# A two-helix minibinder against a Bacteroidia sigma-70 factor

The surface covered by the binder was a largely helical face of an RNA polymerase sigma-70 factor from Bacteroidia, where leucines and aromatic side chains lay beside a stretch of lysines and arginine. The starting minibinder had 70 residues and laid two helices across this face. Nothing was tested at the bench, so all structures and effects on binding are computed predictions.

Target sequence: MNNVGYKAVLLFTRGSQSMERKNEDTSLLLKHLQEGDERAFRTLFEEFYASLCLFATRYLGDREEAADVVQETFLKYWNKHTDFDDYRKIKSFLYVVVRHACLNLLRDRELRSRIPEEWIEDSEQEFRNQVMEEEVHRIFNHAIDKLPLQMRMVINLSLDGLKNSEIAEKMNLSEGTVHAYKKEAYKKLRISLKDYYYLLPFLLFISR

Starting binder: MSKEEELEKKFELFFELIILYRAVLKKAGKAPDDEEKRENYEREAEAIMEKALKLWPEIMEEEDEEDEED

Co-folded model of the target and the binder:
């Protein structure tokens, strides 16, 4: 076991907050993470902790369980930090492990036949959730705003609930052209959101 | 089909699921006086969400295996 990694996680857990991102070179961050640099690990932790906790809380409904899952996930990462040669693999690992842990906990609760007591979350947790959801919404909308006009219009009308036939009529296009614009828009969105893939599932939560 | 084509199709499906989810929830939020119809939309949205959440880890794992830098 890597005692240095364990202590590093313990030292960093009390500073869990969403922070404004710096324009850092992710290649440099990856290099330092591979070397076991504790400052790089703190940067990674601060970058993802709030979003992972929000993600886990949406599954579990309990902030303390979510924090425990997320902290354990960072310990698993740290024990394997030399295994990651790509920053995107680290992001994927964090979210995949958190999701699996959450689903396992929910399955265990169901098997134990306990009805959870539901609470209204306090205003501090509600505020942090709202800030993360607003950031995800801003990132997604920014990517949509970068689309060429016709593609952007097709996506926005689709988000408003219009079927391809309704979009085609409104834009005076064929349905085939609407379909083609949609597919090309998805390709452009995939590229635009490449660094934010770990946040995409939050789009499924912000409308709840 | 190549791994790159499979990943692209998975992203297309994921984005389509997101769009469908938001559209169905919008219909539920504009709920008619029919509570049963609103609950049906919400149930449909939950099914869409579960499908999208199941797909997403596959996207993240395959994206990492491709290790593309563009």

A script chose the mutations, all in the binder, and each candidate was built on the best design so far and compared with it.

## 1. p.Phe11Lys, p.Glu46His and p.Leu53Phe

In the starting binder, Phe11 of helix 1 lay against target Arg190, Tyr197 and Leu200. On helix 2, Leu53 touched target Leu204, and Glu46 had no lasting partner.

The combination was predicted to destabilize the complex and was dropped. In a shifted pose, Phe53 added target Phe205, but Lys11 kept only Arg190. Replacing a ring with a positive charge beside an arginine was the likeliest cost.

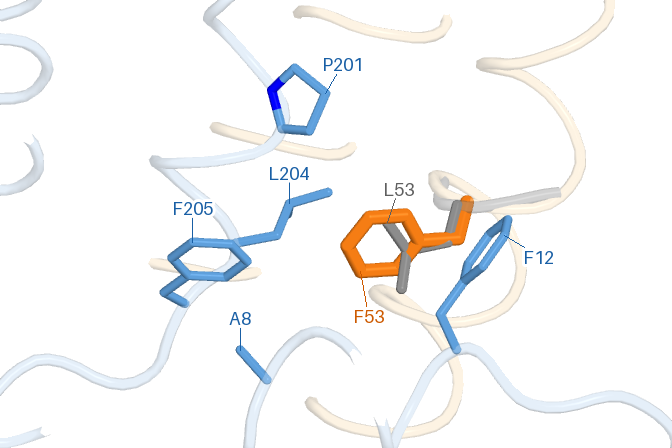
The p.Leu53Phe site near target Pro201, Leu204 and Phe205, with the old binder laid onto the new pose (old side chain gray, new orange, target residues blue). Here and below, any dashes link polar atoms that lie close in one sampled model; only those that persist from model to model count as bonds in the text.

## 2. p.Glu16Ile and p.Ile19Thr

Binder Glu16 formed a salt bridge with target Lys182 and a hydrogen bond with Tyr186. A turn along, Ile19 nestled against target Ser158, Leu159 and Tyr186.

This candidate was expected to be a much weaker binder, and it could not be placed reliably on the target. With no contacts to inspect, chemistry offered only a guess: isoleucine cannot make glutamate's polar bonds, and threonine supplies less hydrophobic surface than isoleucine.

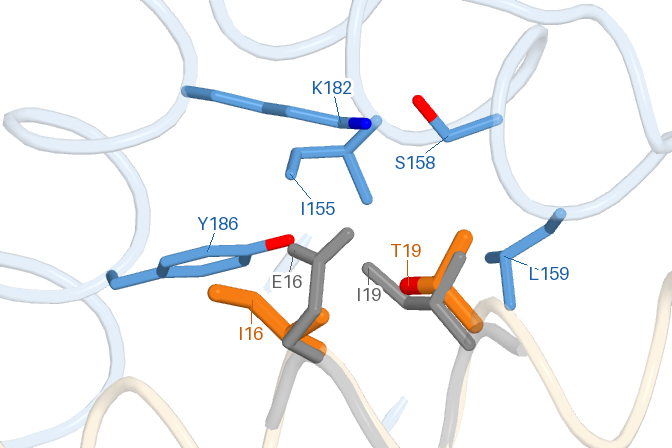
The p.Glu16Ile and p.Ile19Thr variant laid onto the earlier pose, beside target Leu159, Lys182 and Tyr186.

## 3. p.Ile19Tyr, p.Lys26His and p.Leu53Ile

Besides Ile19 and Leu53, with their contacts to target Leu159 and Leu204, this candidate changed Lys26, which paired with target Asp160.

The model predicted a less stable complex, so the starting design stayed. Tyr19 kept the old neighbors and hydrogen-bonded to target Tyr186, but the binder moved. His26 lost the salt bridge, and Ile53 left Leu204 for target Tyr59. Those losses, or the bulk of the tyrosine, may have outweighed the new bond.

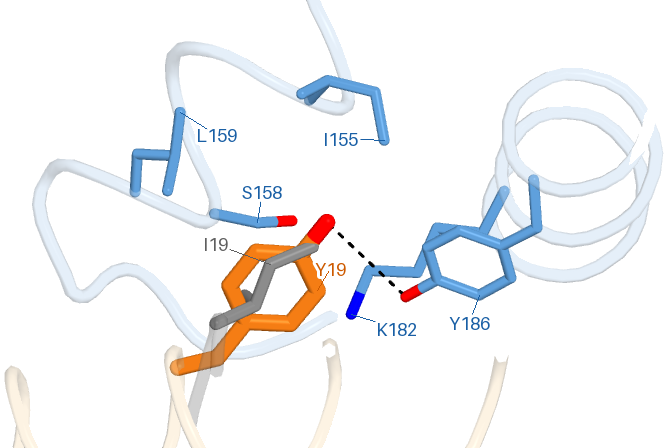
The p.Ile19Tyr site among target Ile155, Ser158, Leu159 and Tyr186.

## 4. p.Phe11Trp and p.Lys51His

Binder Phe11 occupied the patch formed by target Arg190, Tyr197 and Leu200, whereas Lys51 made no steady contact.

Together the mutations were predicted to stabilize the complex greatly, and this became the best design so far. Trp11 held all three partners, and His51 stayed off the target. As the pose adjusted, binder Leu7 packed against Arg190 and binder Glu63 formed a salt bridge with it. The broader indole probably covered the patch better, although it was never tested alone.

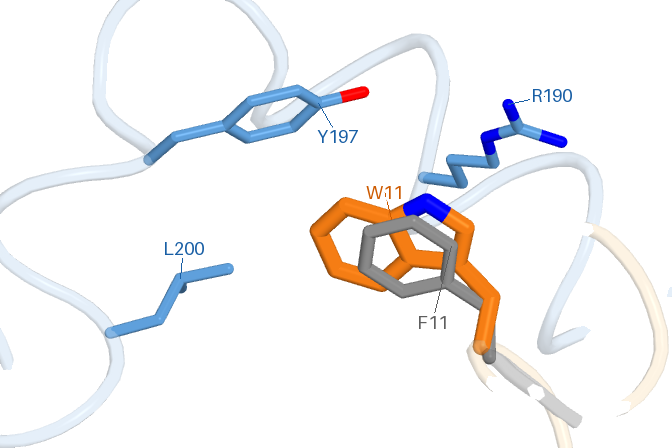
The p.Phe11Trp site with target Arg190, Tyr197 and Leu200.

## 5. p.Ala31Val, p.Met49Arg and p.Trp56His

Ala31 sat in the binder's loop, clear of the target. On helix 2, Met49 touched target Leu204 and Phe205, and Trp56 rested on target Tyr197, Leu200 and Pro201.

A stronger binder was expected, and all three mutations were carried forward. Val31 made no contact, and Arg49 kept only Leu204. His56 hydrogen-bonded to the backbone of target Tyr197 and packed against Tyr198 and Pro201. Binder Met60 and Asp64 also reached Tyr198, so the gain may have come from a reseating of helix 2.

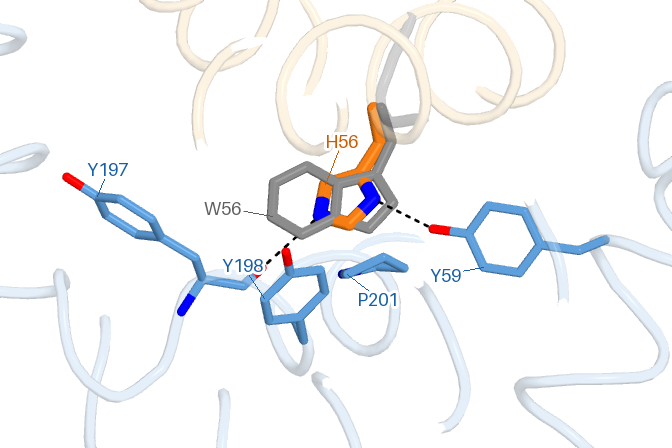
The p.Trp56His site by target Tyr197, Tyr198 and Pro201, with the old binder laid onto the new pose.

## 6. p.Glu12Asn, p.Ile18Val and p.Arg22Lys

In the updated binder, Glu12 lay against target Lys183 and Tyr186, and Ile18 against target Phe140 and Leu203. Arg22 touched target Leu159 and hydrogen-bonded to His137.

Predicted stability hardly moved, and the mutations were not kept. Asn12 retained Tyr186, Val18 kept both partners and added Leu204, and Lys22 preserved the His137 bond. These modest substitutions apparently did much the same work as the originals.

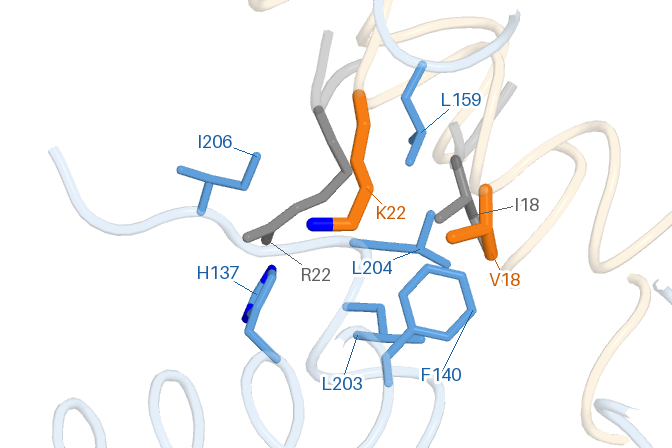
The p.Ile18Val and p.Arg22Lys sites facing target His137, Phe140, Leu159 and Leu203.

## 7. p.Phe15Met and p.Glu42Lys

Binder Phe15 sat in the middle of the interface, surrounded by target Phe140, Tyr186, Leu189, Arg190 and Leu193. Glu42 had no regular contact.

This pair was expected to give a weaker binder and was set aside. Met15 reached only Phe140 and Tyr186, and Lys42 touched nothing. Binder Trp11 picked up Tyr186 and Leu189, but a slender, flexible methionine seemed unable to fill the hollow as the ring had.

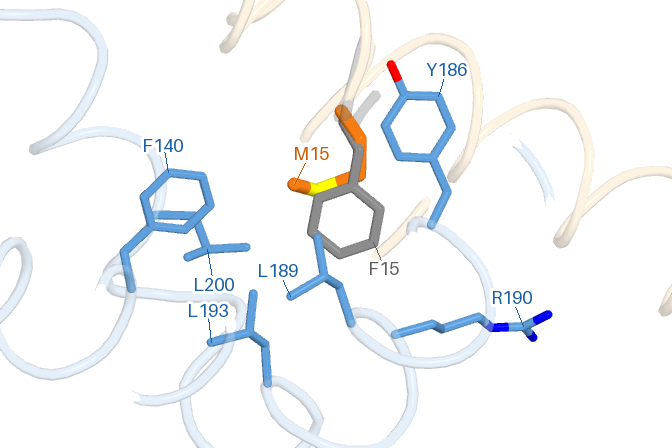
The p.Phe15Met site ringed by target Phe140, Tyr186, Leu189, Arg190 and Leu193.

## 8. p.Ile18Val and p.Tyr21Phe

Binder Ile18 contacted target Phe140 and Leu203, while Tyr21 lay on target Leu204 and hydrogen-bonded to its backbone.

The candidate was expected to bind about as well as the best design so far, which stayed in place. Val18 kept both contacts, and Phe21 still covered Leu204 without the hydrogen bond. The ring therefore seemed to matter more than its hydroxyl.

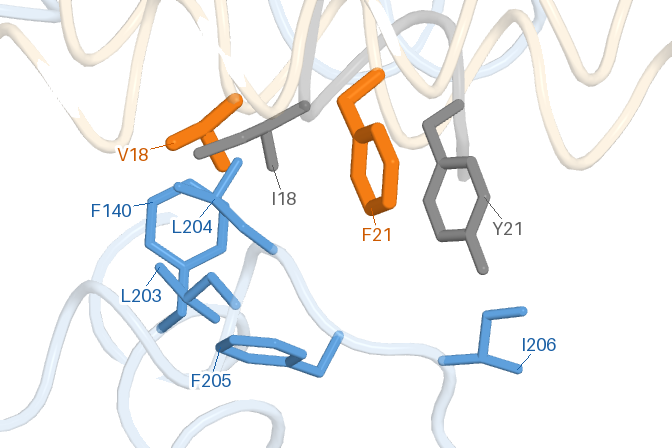
The p.Ile18Val and p.Tyr21Phe sites beside target Phe140, Leu203 and Leu204.

## 9. p.Glu16Asp and p.Asp67Ala

Binder Glu16 bridged target Lys182 and Tyr186, whereas Asp67, near the end of helix 2, had no stable partner.

No appreciable change in stability was predicted, and neither mutation was retained. The shorter Asp16 lost the Lys182 salt bridge but still packed on and hydrogen-bonded to Tyr186, while Ala67 stayed free. That salt bridge appeared dispensable.

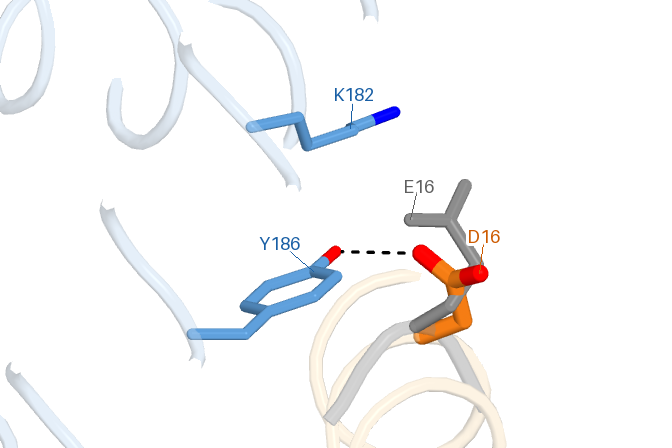
The p.Glu16Asp site with target Lys182 and Tyr186.

## 10. p.Glu8Ala, p.Ala23Lys and p.Glu50Ala

Binder Glu8 formed a salt bridge with target Lys187, Ala23 touched target Leu159, and Glu50 was not engaged.

These mutations were predicted to destabilize the complex and were discarded. Ala8 only grazed target Arg190, while Lys23 reached target Gly161 and the backbone of Leu162. The pose shifted, and binder Glu16 let go of Lys182. Removing an acid from a basic patch may have hurt, as may the long lysine at position 23.

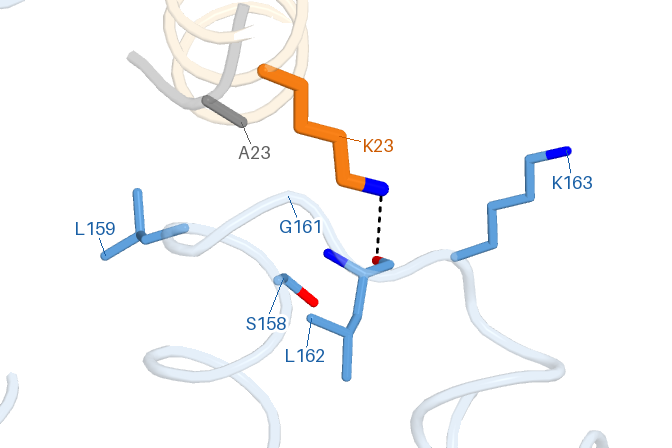
The p.Ala23Lys site near target Leu159, Gly161 and Leu162.

## 11. p.Glu16Asp, p.Tyr21Phe and p.Ala23Val

All three positions lay on helix 1: Glu16 met target Lys182 and Tyr186, Tyr21 met target Leu204, and Ala23 met target Leu159.

Modelled binding was essentially level, leaving the best design so far unchanged. Asp16 held Tyr186, Phe21 added target Ile206, and Val23 added target Gly161. The extra packing may have offset the losses, which included the bond from binder Arg22 to target His137.

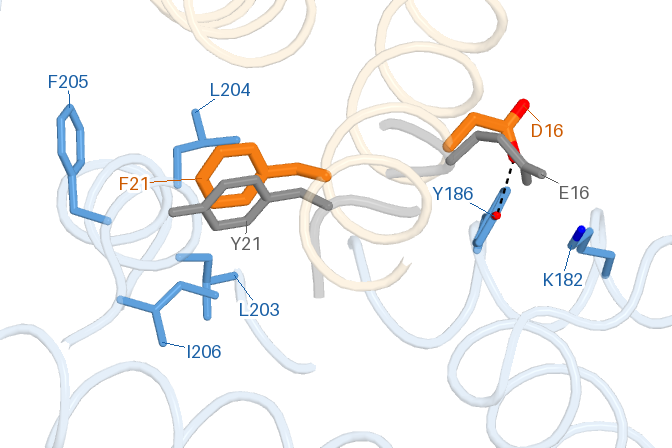
The p.Glu16Asp and p.Tyr21Phe sites with target Lys182, Tyr186, Leu204 and Ile206.

## 12. p.Tyr21Phe and p.Lys30Ala

Binder Tyr21 engaged target Leu204 through both ring and hydroxyl, and Lys30, at the end of helix 1, made no persistent contact.

Neither a stronger nor a weaker binder was expected, and the pair was passed over. Phe21 stayed on Leu204 and Ala30 touched nothing, giving the cleanest indication that the hydroxyl contributed little.

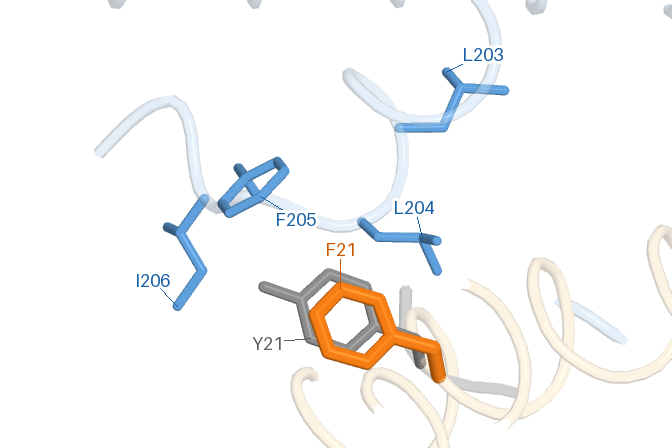
The p.Tyr21Phe site next to target Leu203, Leu204, Phe205 and Ile206.

## 13. p.Arg22Pro and p.Glu46Met

Binder Arg22 packed against target His137 and Leu159 and hydrogen-bonded to the histidine. Glu46 lay outside the interface.

The complex was predicted to be about as stable as before, and the mutations were not adopted. Pro22 merely brushed Leu159, and Met46 found no partner. The arginine's contacts seemed to count for little, though the contacts did not explain why a helix-breaking proline was tolerated.

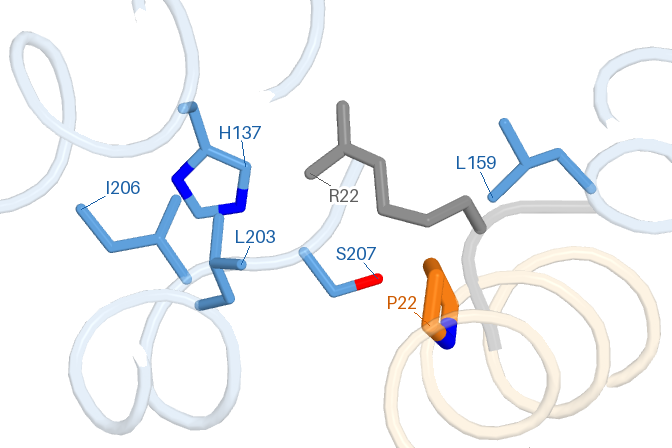
The p.Arg22Pro site near target His137 and Leu159.

## 14. p.Trp11Val, p.Phe15His and p.Glu61Met

Binder Trp11 covered target Arg190, Tyr197 and Leu200, and Phe15 filled the adjoining hollow by target Phe140 and Leu193. Glu61 had no steady partner.

Here the prediction was a severely destabilized complex, and the candidate was dropped. Val11 kept only Arg190. His15 touched target Tyr186, Leu189 and Tyr197 but lost Phe140, Arg190 and Leu193. A new contact from Met61 to target Arg107 probably could not make up for losing so much hydrophobic packing.

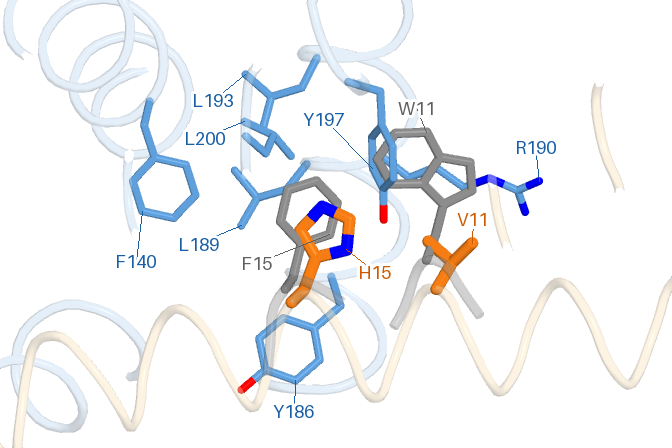
The p.Trp11Val and p.Phe15His sites against target Phe140, Tyr186, Arg190, Tyr197 and Leu200.

## 15. p.Tyr21Asp and p.Ile59Phe

Binder Tyr21 rested on target Leu204 and bonded to its backbone, while Ile59 on helix 2 made no lasting contact.

A far weaker binder was expected, so neither mutation was kept. Asp21 lost touch with the target, and Phe59 met target Tyr197 and Pro201. The pose moved, costing binder Phe15, Ile18 and Ile19 some of their packing. A short, charged side chain likely suited Leu204 poorly, though the new ring may also have displaced the binder.

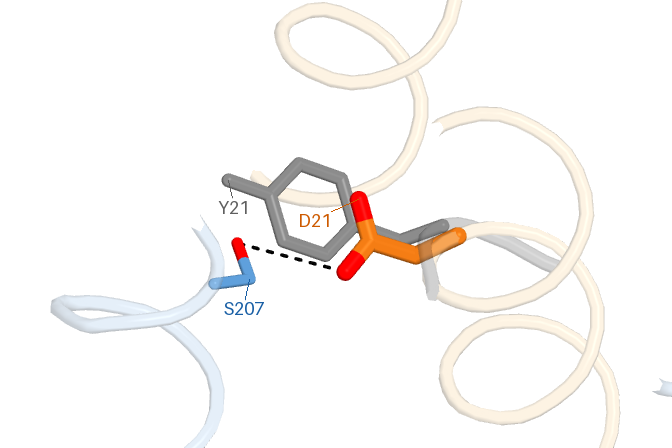
The p.Tyr21Asp site near target Ser207, with the old binder laid onto the new pose.

## 16. p.Glu12Leu and p.His56Phe

Binder Glu12 lay along target Lys183 and Tyr186. His56 touched target Tyr198 and Pro201 and hydrogen-bonded to the backbone of Tyr197.

These mutations left predicted stability roughly where it was and were not taken up. Leu12 kept both neighbors, while Phe56 retained only Pro201. Either the histidine's bond mattered little or the leucine compensated for it.

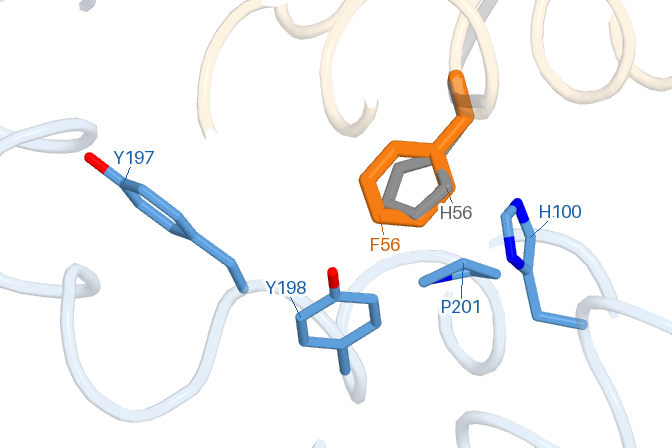
The p.His56Phe site by target Tyr197, Tyr198 and Pro201, with the old binder laid onto the new pose.

## What this target wants

The best design overall was candidate 5, carrying p.Phe11Trp, p.Ala31Val, p.Met49Arg, p.Lys51His and p.Trp56His. Its interface was modelled with confidence, and it was expected to be a much stronger binder than the starting design.

Final binder: MSKEEELEKKWELFFELIILYRAVLKKAGKVPDDEEKRENYEREAEAIREHALKLHPEIMEEEDEEDEED

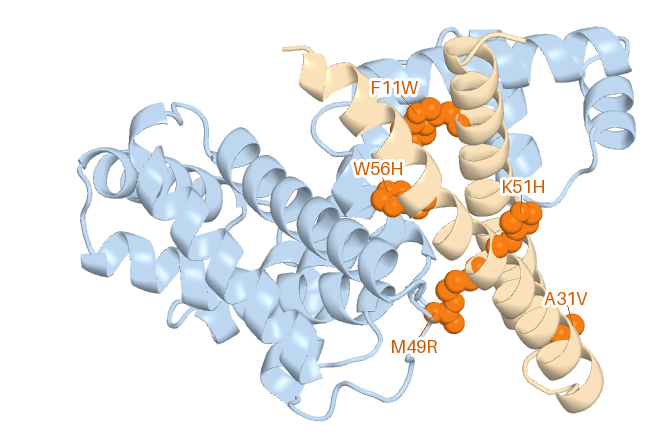
The whole final complex, with the target pale blue, the binder pale orange and side chains that differ from the start as orange spheres.

The predictions favored a row of hydrophobic side chains on binder helix 1: tryptophan at 11 over target Arg190, Tyr197 and Leu200, phenylalanine at 15 between target Phe140 and Leu193, isoleucine at 19 against target Leu159, and either tyrosine or phenylalanine at 21 on target Leu204. On helix 2, the preferred design had Leu53 on target Leu204 and His56 near target Pro201, where phenylalanine was also tolerated.

Around this core, the predictions favored keeping an acid at binder position 8 for target Lys187, either acid at 16 for target Tyr186, and lysine at 26 for target Asp160. Binder positions 12 and 22 were permissive, and 18 accepted valine. Since mutations always came in groups, these assignments remained inferences. The clearest thing to avoid was replacing the rings at 11, 15 or 21 with smaller or charged side chains, which accompanied weaker predicted binding every time, even when new contacts formed elsewhere.